The target is an Rrf2 family transcriptional regulator from Lentisphaerota, or possibly one domain of it. Its site is a mostly helical surface on which hydrophobic side chains lie among basic and polar ones.

Target sequence: MKISARARYGLRILLDLAANSRDFPRSIKDIAQSQQISVKFISQLVIPLRQAGYIRSIRGSQGGLQMSRRPELITLLNIIETMEGPIRVLDCVSCAKVCPRQDNCRASSIWSGLNACIRDYLQKITLKDILEEKRTGDTAAKSTPPQT

The starting design is a minibinder of 86 residues: SSKFYDAALLMKLLLKVSVSKDEEGKKVKKDVLRFIKRMSEKERKELFKDYPKDFAEDELEEVEEVDDNEEIDEELIEKYMKKVNQ

A model of the two together, with the target as the first chain:
Amino acid sequence: MKISARARYGLRILLDLAANSRDFPRSIKDIAQSQQISVKFISQLVIPLRQAGYIRSIRGSQGGLQMSRRPELITLLNIIETMEGPIRVLDCVSCAKVCPRQDNCRASSIWSGLNACIRDYLQKITLKDILEEKRTGDTAAKSTPPQT
Amino acid sequence: SSKFYDAALLMKLLLKVSVSKDEEGKKVKKDVLRFIKRMSEKERKELFKDYPKDFAEDELEEVEEVDDNEEIDEELIEKYMKKVNQ
Repeated sequence: MKISARARYGLRILLDLAANSRDFPRSIKDIAQSQQISVKFISQLVIPLRQAGYIRSIRGSQGGLQMSRRPELITLLNIIETMEGPIRVLDCVSCAKVCPRQDNCRASSIWSGLNACIRDYLQKITLKDILEEKRTGDTAAKSTPPQT
Repeated sequence: SSKFYDAALLMKLLLKVSVSKDEEGKKVKKDVLRFIKRMSEKERKELFKDYPKDFAEDELEEVEEVDDNEEIDEELIEKYMKKVNQ
């Protein structure tokens, strides 16, 4: 299992908009410059984000993109599943017909439990939480790499 | 028909169907990946030229996983291509 590039870029677009589109719409050109990705790619990633109701388009010369849902109401799970579909640690999780041993497989419950833990973790993190993470960078470093 | 040979439209279709929850959209995704798998290396480079390298690597990994022996349902792809082109 990995988090796809489109989910990572979708998150980056939403973070840029949450930080920069409060007073005025944010142009796709400005997002492209800030995130160092093409206008073409952003224009395509915006489609599922708009369909999910996270952002809206504003037309006109002063137009662009704006958040249409409050950042504290958008979870990291929502964003990942919007961009790449349901999270599964293995193909057999959440699809009984993929594995013929699922009814009699002792390991099946372990993988389903792990998948539920991953979903629960991602569901507790909001776009607002991530936006504010920069201000506590030392705290994030405490939870990760070895110190030697 | 070769209407989806337009690189930008093909990528738009791929992105749209990649998050589809129904079986029809999942079938279209696999058929688009099969079509990309049958492309030359030059054609694939052109397809992804305006996209980040890590995105292209993710999609090409999925391309390698699809079964190349299945026929492509061109009528179904045309149906979805019309939706994306609107």

The site includes target R6, R8 and Y9, a helical stretch from K40 to Q51, and a patch around E84. The binder meets it with helix 1, helix 4 and nearby loops. All structures and outcomes come from a model that predicts and scores the interface, and none has been confirmed by experiment. Each trial is made on the best design so far, called the template, and is compared with it.

Trial 1 changes E to D at position 59, in helix 4, and is inferior by the score. Binder E59 forms a salt bridge with target R6, whereas the variant cannot be placed with confidence. Aspartate keeps the charge but is one carbon shorter, so reach may be the problem. The template keeps E59.

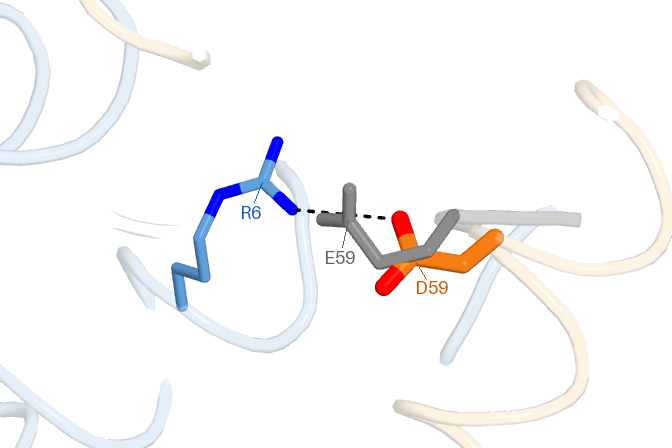
E to D at position 59 near target R6, with the old side chain gray, the new one orange and target residues blue. These views use one predicted model apiece and draw its polar contacts as dashes; only those that persist from model to model count as bonds in the text.

Trial 2 combines A to S at position 8, L to D at position 15 and E to Y at position 61, and is computed to be strongly unfavorable. In the template, A8 makes a backbone hydrogen bond to target Q44, L15 rests against target R6 and Q44, and E61 pairs with target K2. No reliable pose emerges for the variant. A carboxylate in place of a packed leucine is a plausible cause, though the changes are not separated.

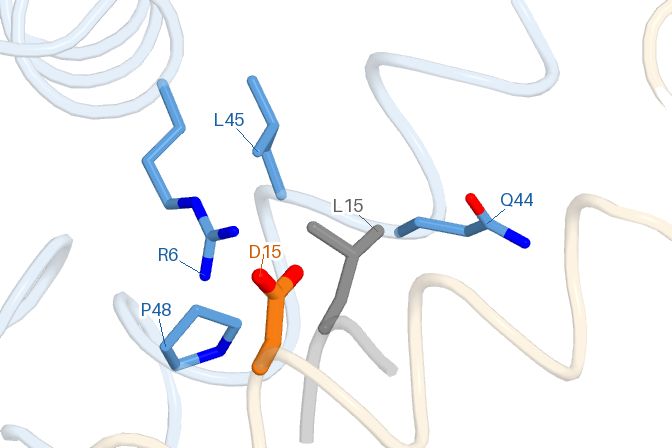
L to D at position 15, overlaid on the template pose, with target R6, Q44, L45 and P48.

In trial 3, D to K at position 54 is far inferior by the score. Binder D54, in helix 4, lies against target A5 and Y9, hydrogen bonds to Y9 and forms a salt bridge with target R8. With lysine the binding mode is uncertain, probably because a positive charge replaces that arginine's acidic partner.

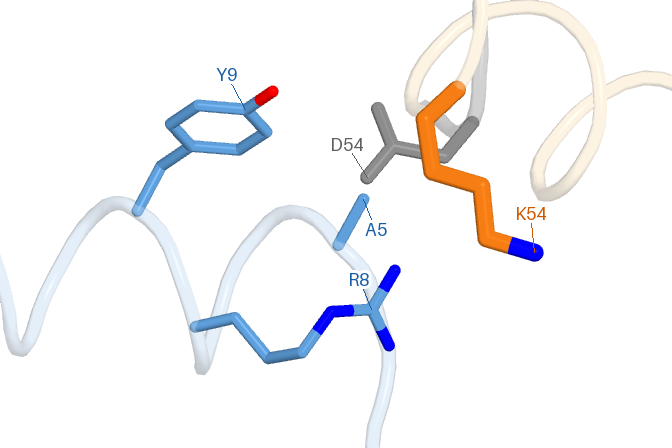
D to K at position 54, with target A5, R8 and Y9.

Trial 4, P to D at position 52, is computed to be very unfavorable. The loop proline sits against target Y9 and F41, and the variant has no dependable placement. Aspartate is likely a poor match for these aromatic rings, and it may also loosen the loop.

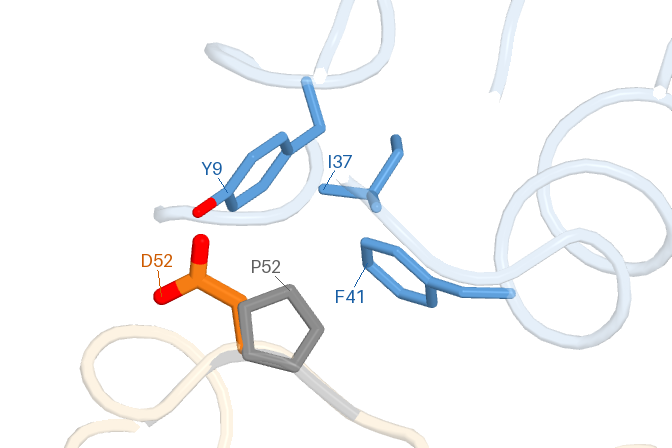
P to D at position 52, overlaid on the template pose, with target Y9, I37 and F41.

Trial 5 pairs K to F at position 16 with P to F at position 52, and the result is far inferior by the score. Binder K16 only grazes target Q51, while P52 engages target Y9 and F41. The modelled complex becomes uncertain. Hydrophobicity alone may not replace proline's compact ring, although position 16 could share the blame.

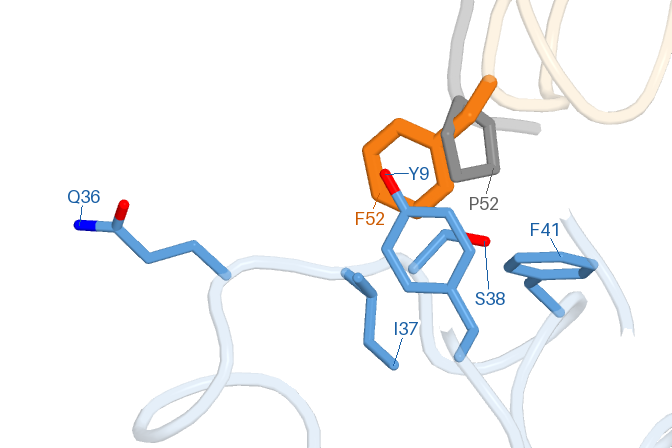
P to F at position 52, with target Y9, Q36, I37, S38 and F41.

Trial 6 makes two loop changes, V to A at position 19 and D to M at position 50, and is about level by the score. Binder position 19 shifts from target E84 to T82. M50 still touches target K40 but lacks aspartate's salt bridge to it and the backbone hydrogen bond to target S38. Binder L15 gains contact with target L45, so gains may offset losses. Neither change is kept.

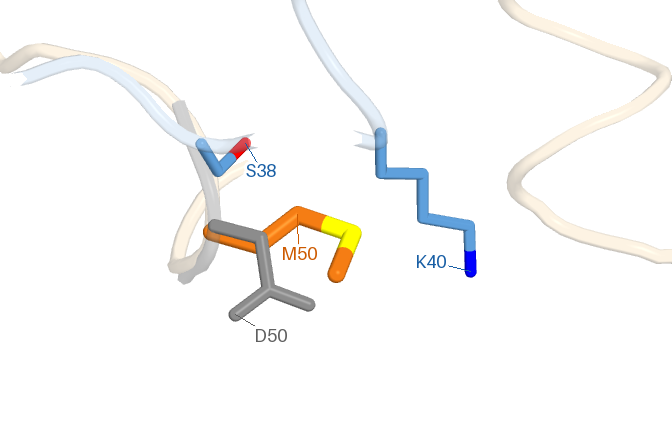
D to M at position 50, with target S38 and K40.

In trial 7, L to F at position 15 is computed to be favorable. Leucine in this helix 1 position contacts target R6 and Q44, whereas phenylalanine contacts F41, Q44 and L45. The larger ring appears to reach the hydrophobic face of the target helix more fully. F15 enters the template.

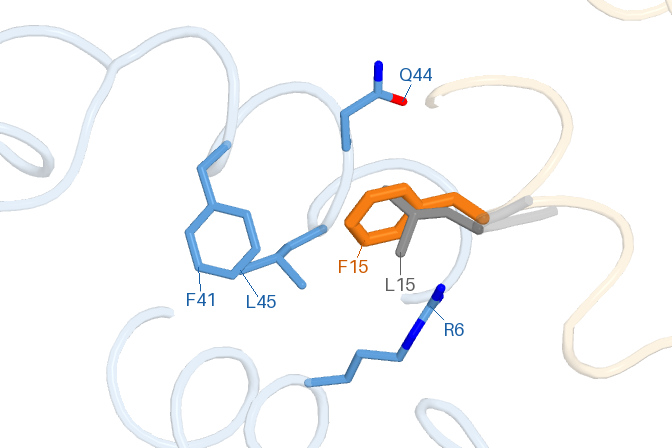
L to F at position 15, with target R6, F41, Q44 and L45.

Trial 8 changes F to Q at position 15 and is inferior by the score. Glutamine hydrogen bonds to target R6 and Q44 but gives up F41 and L45. Binder S18 and E59 also lose their bonds to target R6, while binder A8 gains contact with target K40 and Y51 a bond to Q44. The added polar contacts apparently do not repay these losses.

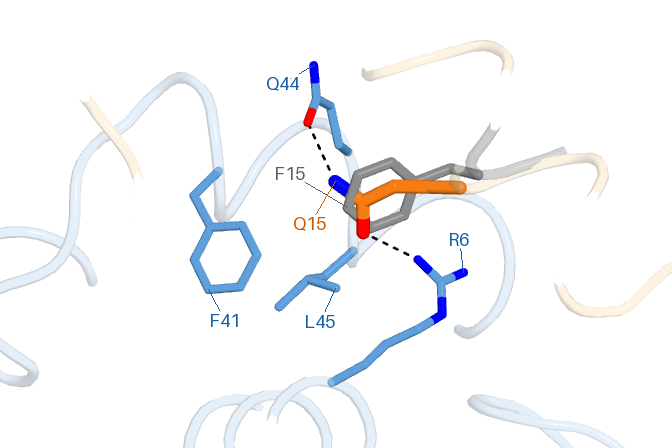
F to Q at position 15, with target R6, F41, Q44 and L45.

Trial 9, F to D at position 15, is computed to be strongly unfavorable. The ring's packing against target F41, Q44 and L45 gives way to an uncertain pose. The series suggests that this position prefers a large nonpolar group and tolerates a negative charge least.

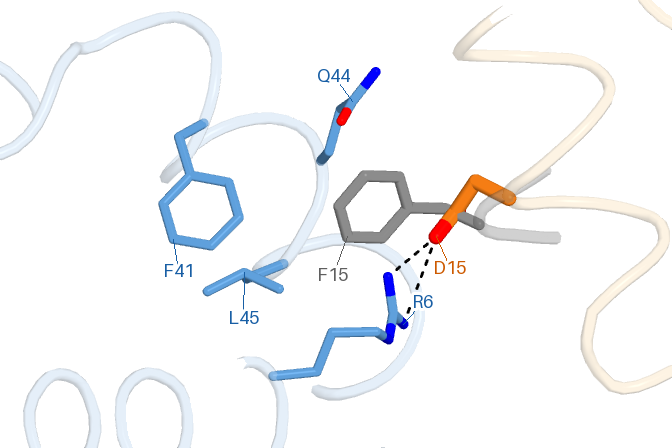
F to D at position 15, with target R6, F41, Q44 and L45.

With E to F at position 59, trial 10 is inferior by the score. The salt bridge to target R6 is replaced by a glancing contact with the same residue. The ring seems to offer little in exchange for the charge pair, and E59 stays.

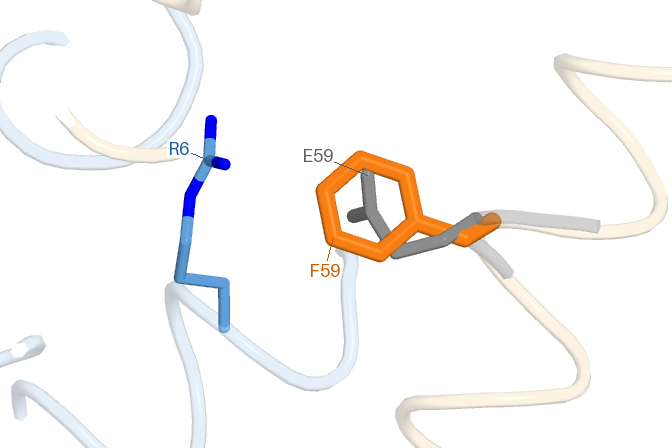
E to F at position 59, with target R6.

Trial 11 combines K to A at position 12 with D to E at position 58 and is far superior by the score. In helix 1, K12 lies against target Q44 and I47, while A12 makes a backbone hydrogen bond to Q44. In helix 4, E58 keeps the hydrogen bond to the target A5 backbone, adds packing against S4 and A5, and moves its salt bridge from target K2 to R8. Binder V19 gains target G85, Y51 bonds to target Q44, and E61 loses target K2. Less bulk at 12 and more reach at 58 may seat the binder more closely, but neither is tested alone. Both are carried forward.

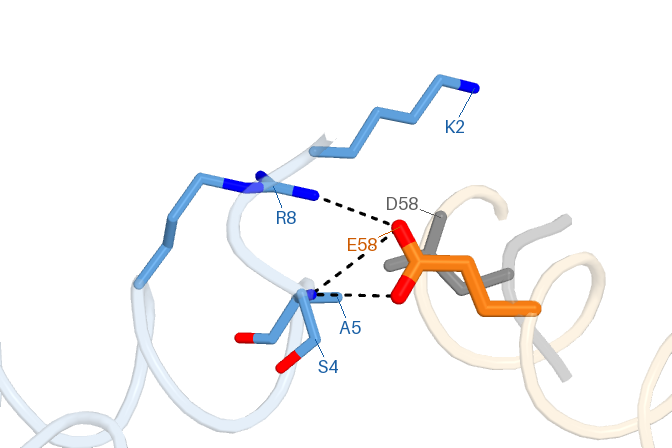
D to E at position 58, with target K2, S4, A5 and R8.

In trial 12, K to A at position 16 and K to E at position 42 are together computed to be very unfavorable. Binder K16 only brushes target I47 and Q51, and A16 makes no lasting contact. Position 42, in helix 3, makes none before or after. The contacts do not explain so large a loss.

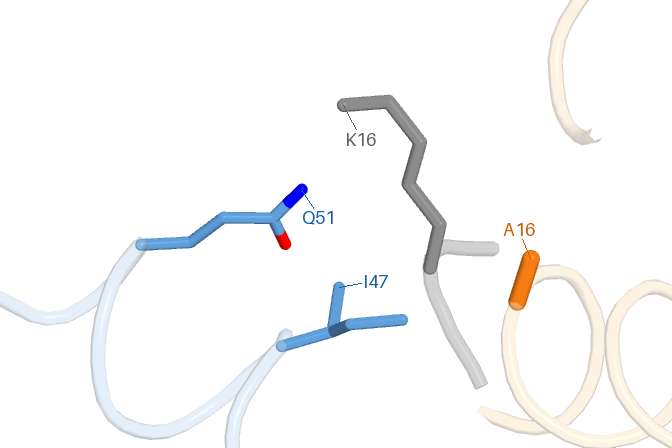
K to A at position 16, with target I47 and Q51.

Trial 13 changes V to N at position 19 and Y to D at position 51, giving a design far inferior by the score. Binder V19 contacts target E84 and G85, and Y51 spans target K40, F41 and Q44, with a hydrogen bond to the last. The variant cannot be reliably positioned. Loss of the broad aromatic surface may be responsible, though N19 could contribute.

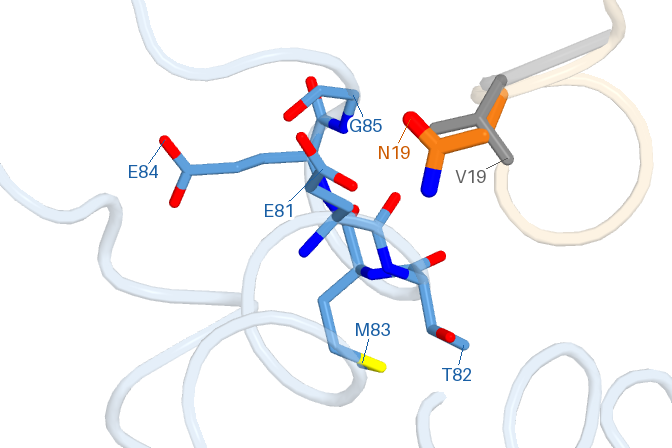
V to N at position 19, overlaid on the template pose, with target E81 through G85.

Trial 14 introduces A to R at position 8, L to Y at position 14 and E to M at position 59, and is computed to be favorable. Binder R8 keeps the backbone hydrogen bond to target Q44 and lies against target K40 despite their like charges. Y14 hydrogen bonds to target R6, which leucine scarcely reaches, while M59 gives up the R6 salt bridge and has no stable contact. The tyrosine may compensate for that loss, but the credit cannot be divided. All three changes join the template.

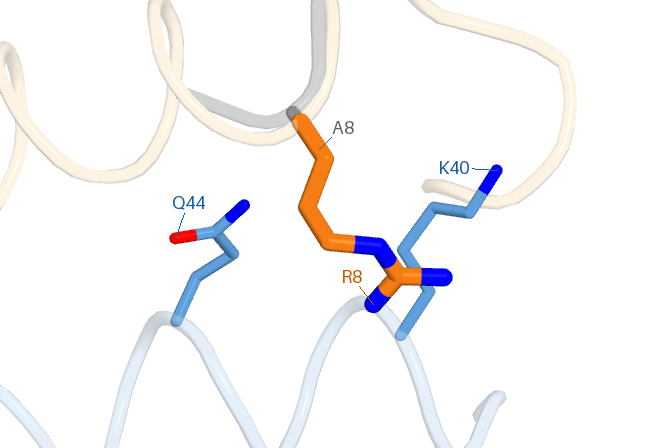
A to R at position 8, with target K40 and Q44.

Trial 15, A to E at position 12 with Y to W at position 14, is far inferior by the score. E12 presses against target Q44 and I47, and binder positions 8 and 12 both lose their backbone hydrogen bonds to Q44. W14 touches target R6 without tyrosine's hydrogen bond, binder F15 loses R6, and binder K29 brings a like charge near it. The added bulk may displace helix 1.

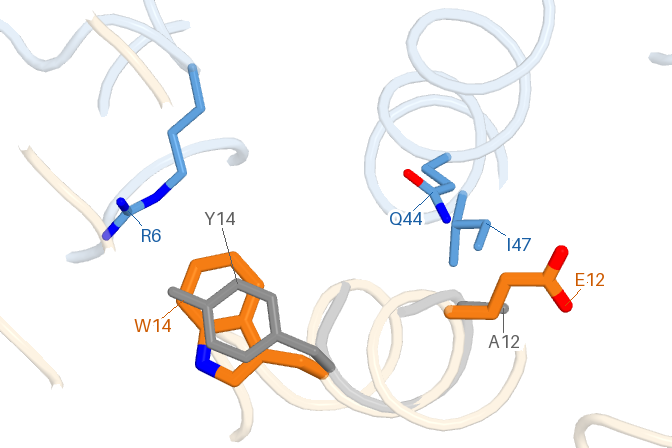
A to E at position 12 and Y to W at position 14, with target R6, Q44 and I47.

In trial 16, P to F at position 52 and E to V at position 58 are computed to be strongly unfavorable. The pair removes the proline that meets target Y9 and F41 and the glutamate that engages target S4, A5 and R8, and no trustworthy pose remains. Either loss could matter, since phenylalanine is much bulkier than proline and valine cannot form a salt bridge.

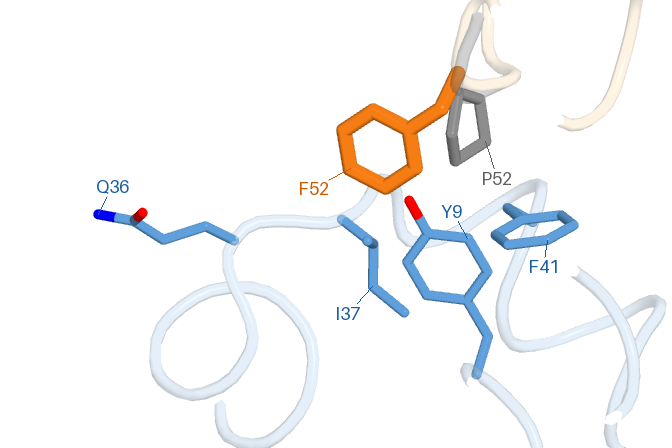
P to F at position 52, overlaid on the template pose, with target Y9, Q36, I37 and F41.

Trial 17 changes R to I at position 8, Y to T at position 14 and K to S at position 16, and is far inferior by the score. I8 loses target K40 and hardly meets Q44, T14 loses target R6, and S16 trades packing against target I47 for a hydrogen bond to Q51. Binder A12 also loses its bond to target Q44, and F15 exchanges target P48 for F41. Together, the shorter side chains seem to anchor helix 1 less well.

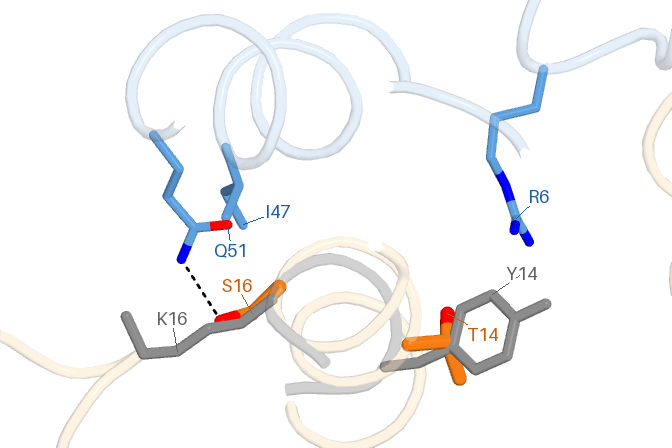
K to S at position 16 and Y to T at position 14, with target R6, I47 and Q51.

Trial 18 pairs A to F at position 12 with F to Y at position 15 and is computed to be very unfavorable. F12 keeps the backbone hydrogen bond and adds packing against target Q44 and I47. Y15 retains target R6, Q44 and L45 and gains F41, but loses I47 and P48. Binder K16 and F55 gain contacts with target Q51 and A5, respectively. The contacts give no clear explanation, though crowding at 12 or a poorly placed hydroxyl at 15 is possible.

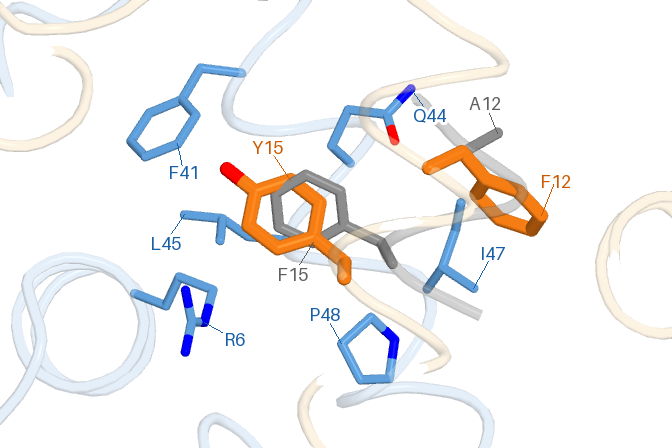
F to Y at position 15 and A to F at position 12, with target R6, F41, Q44, L45, I47 and P48.

Trial 19 combines Y to K at position 14, K to Y at position 16 and Y to F at position 51, and is far inferior by the score. K14 replaces a hydrogen bond to target R6 with a nearby like charge, position 16 moves from target I47 to Q51, and F51 loses target K40 and the hydrogen bond to Q44. Binder F15 also loses target I47, V19 slips from target E84 and G85 to T82, and F55 gains target A5. Repulsion and the missing hydroxyl groups are plausible causes. The template is unchanged.

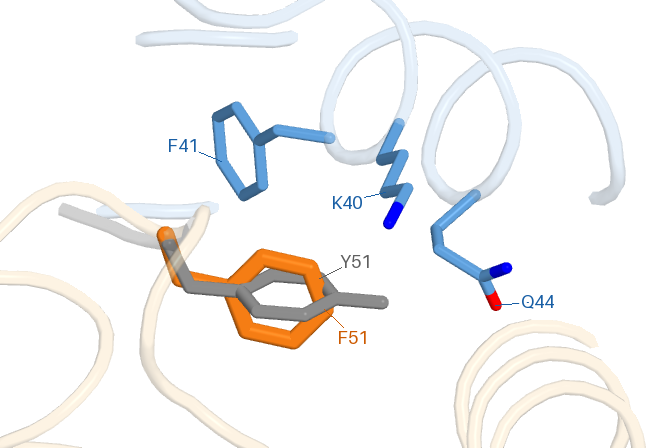
Y to F at position 51, with target K40, F41 and Q44.

The best design is the template from trial 14, which is far superior to the start by the score. It carries the new binder residues R8, A12, Y14, F15, E58 and M59.

Final sequence: SSKFYDARLLMALYFKVSVSKDEEGKKVKKDVLRFIKRMSEKERKELFKDYPKDFAEEMLEEVEEVDDNEEIDEELIEKYMKKVNQ

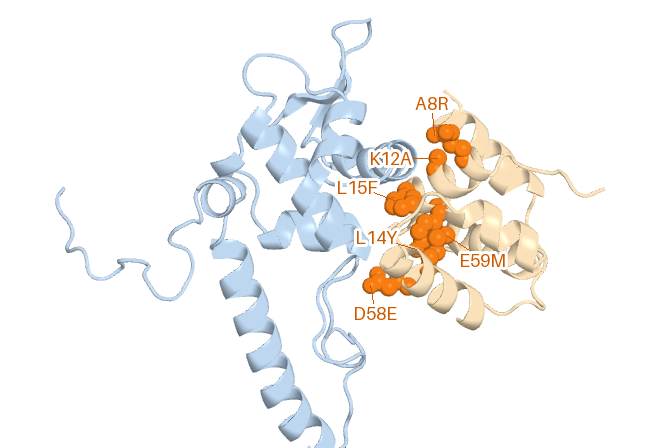
The final complex, with the target pale blue, the binder pale orange and side chains that differ from the start as orange spheres.

The predictions favor a binder that covers the target helix from K40 to P48 with nonpolar surface and offers polar partners to target R6 and R8. The clearest evidence, from single changes, supports phenylalanine at binder position 15, near target L45, and aspartate over lysine at 54, facing target R8 and Y9. Combined changes suggest a small residue at 12 beside target Q44, glutamate at 58 for target R8, and tyrosine at 51 across target K40, F41 and Q44. Proline at 52, against target Y9 and F41, is preferred in every comparison made. Target R6 appears to need a hydrogen bond acceptor or an acid within reach, supplied first by binder E59 and finally by Y14 and E62.

The predictions disfavor glutamine or aspartate at binder position 15, a positive charge at 54 and replacement of P52. With less certainty, they also disfavor bulk at 12 and the loss of binder Y14, K16 or Y51.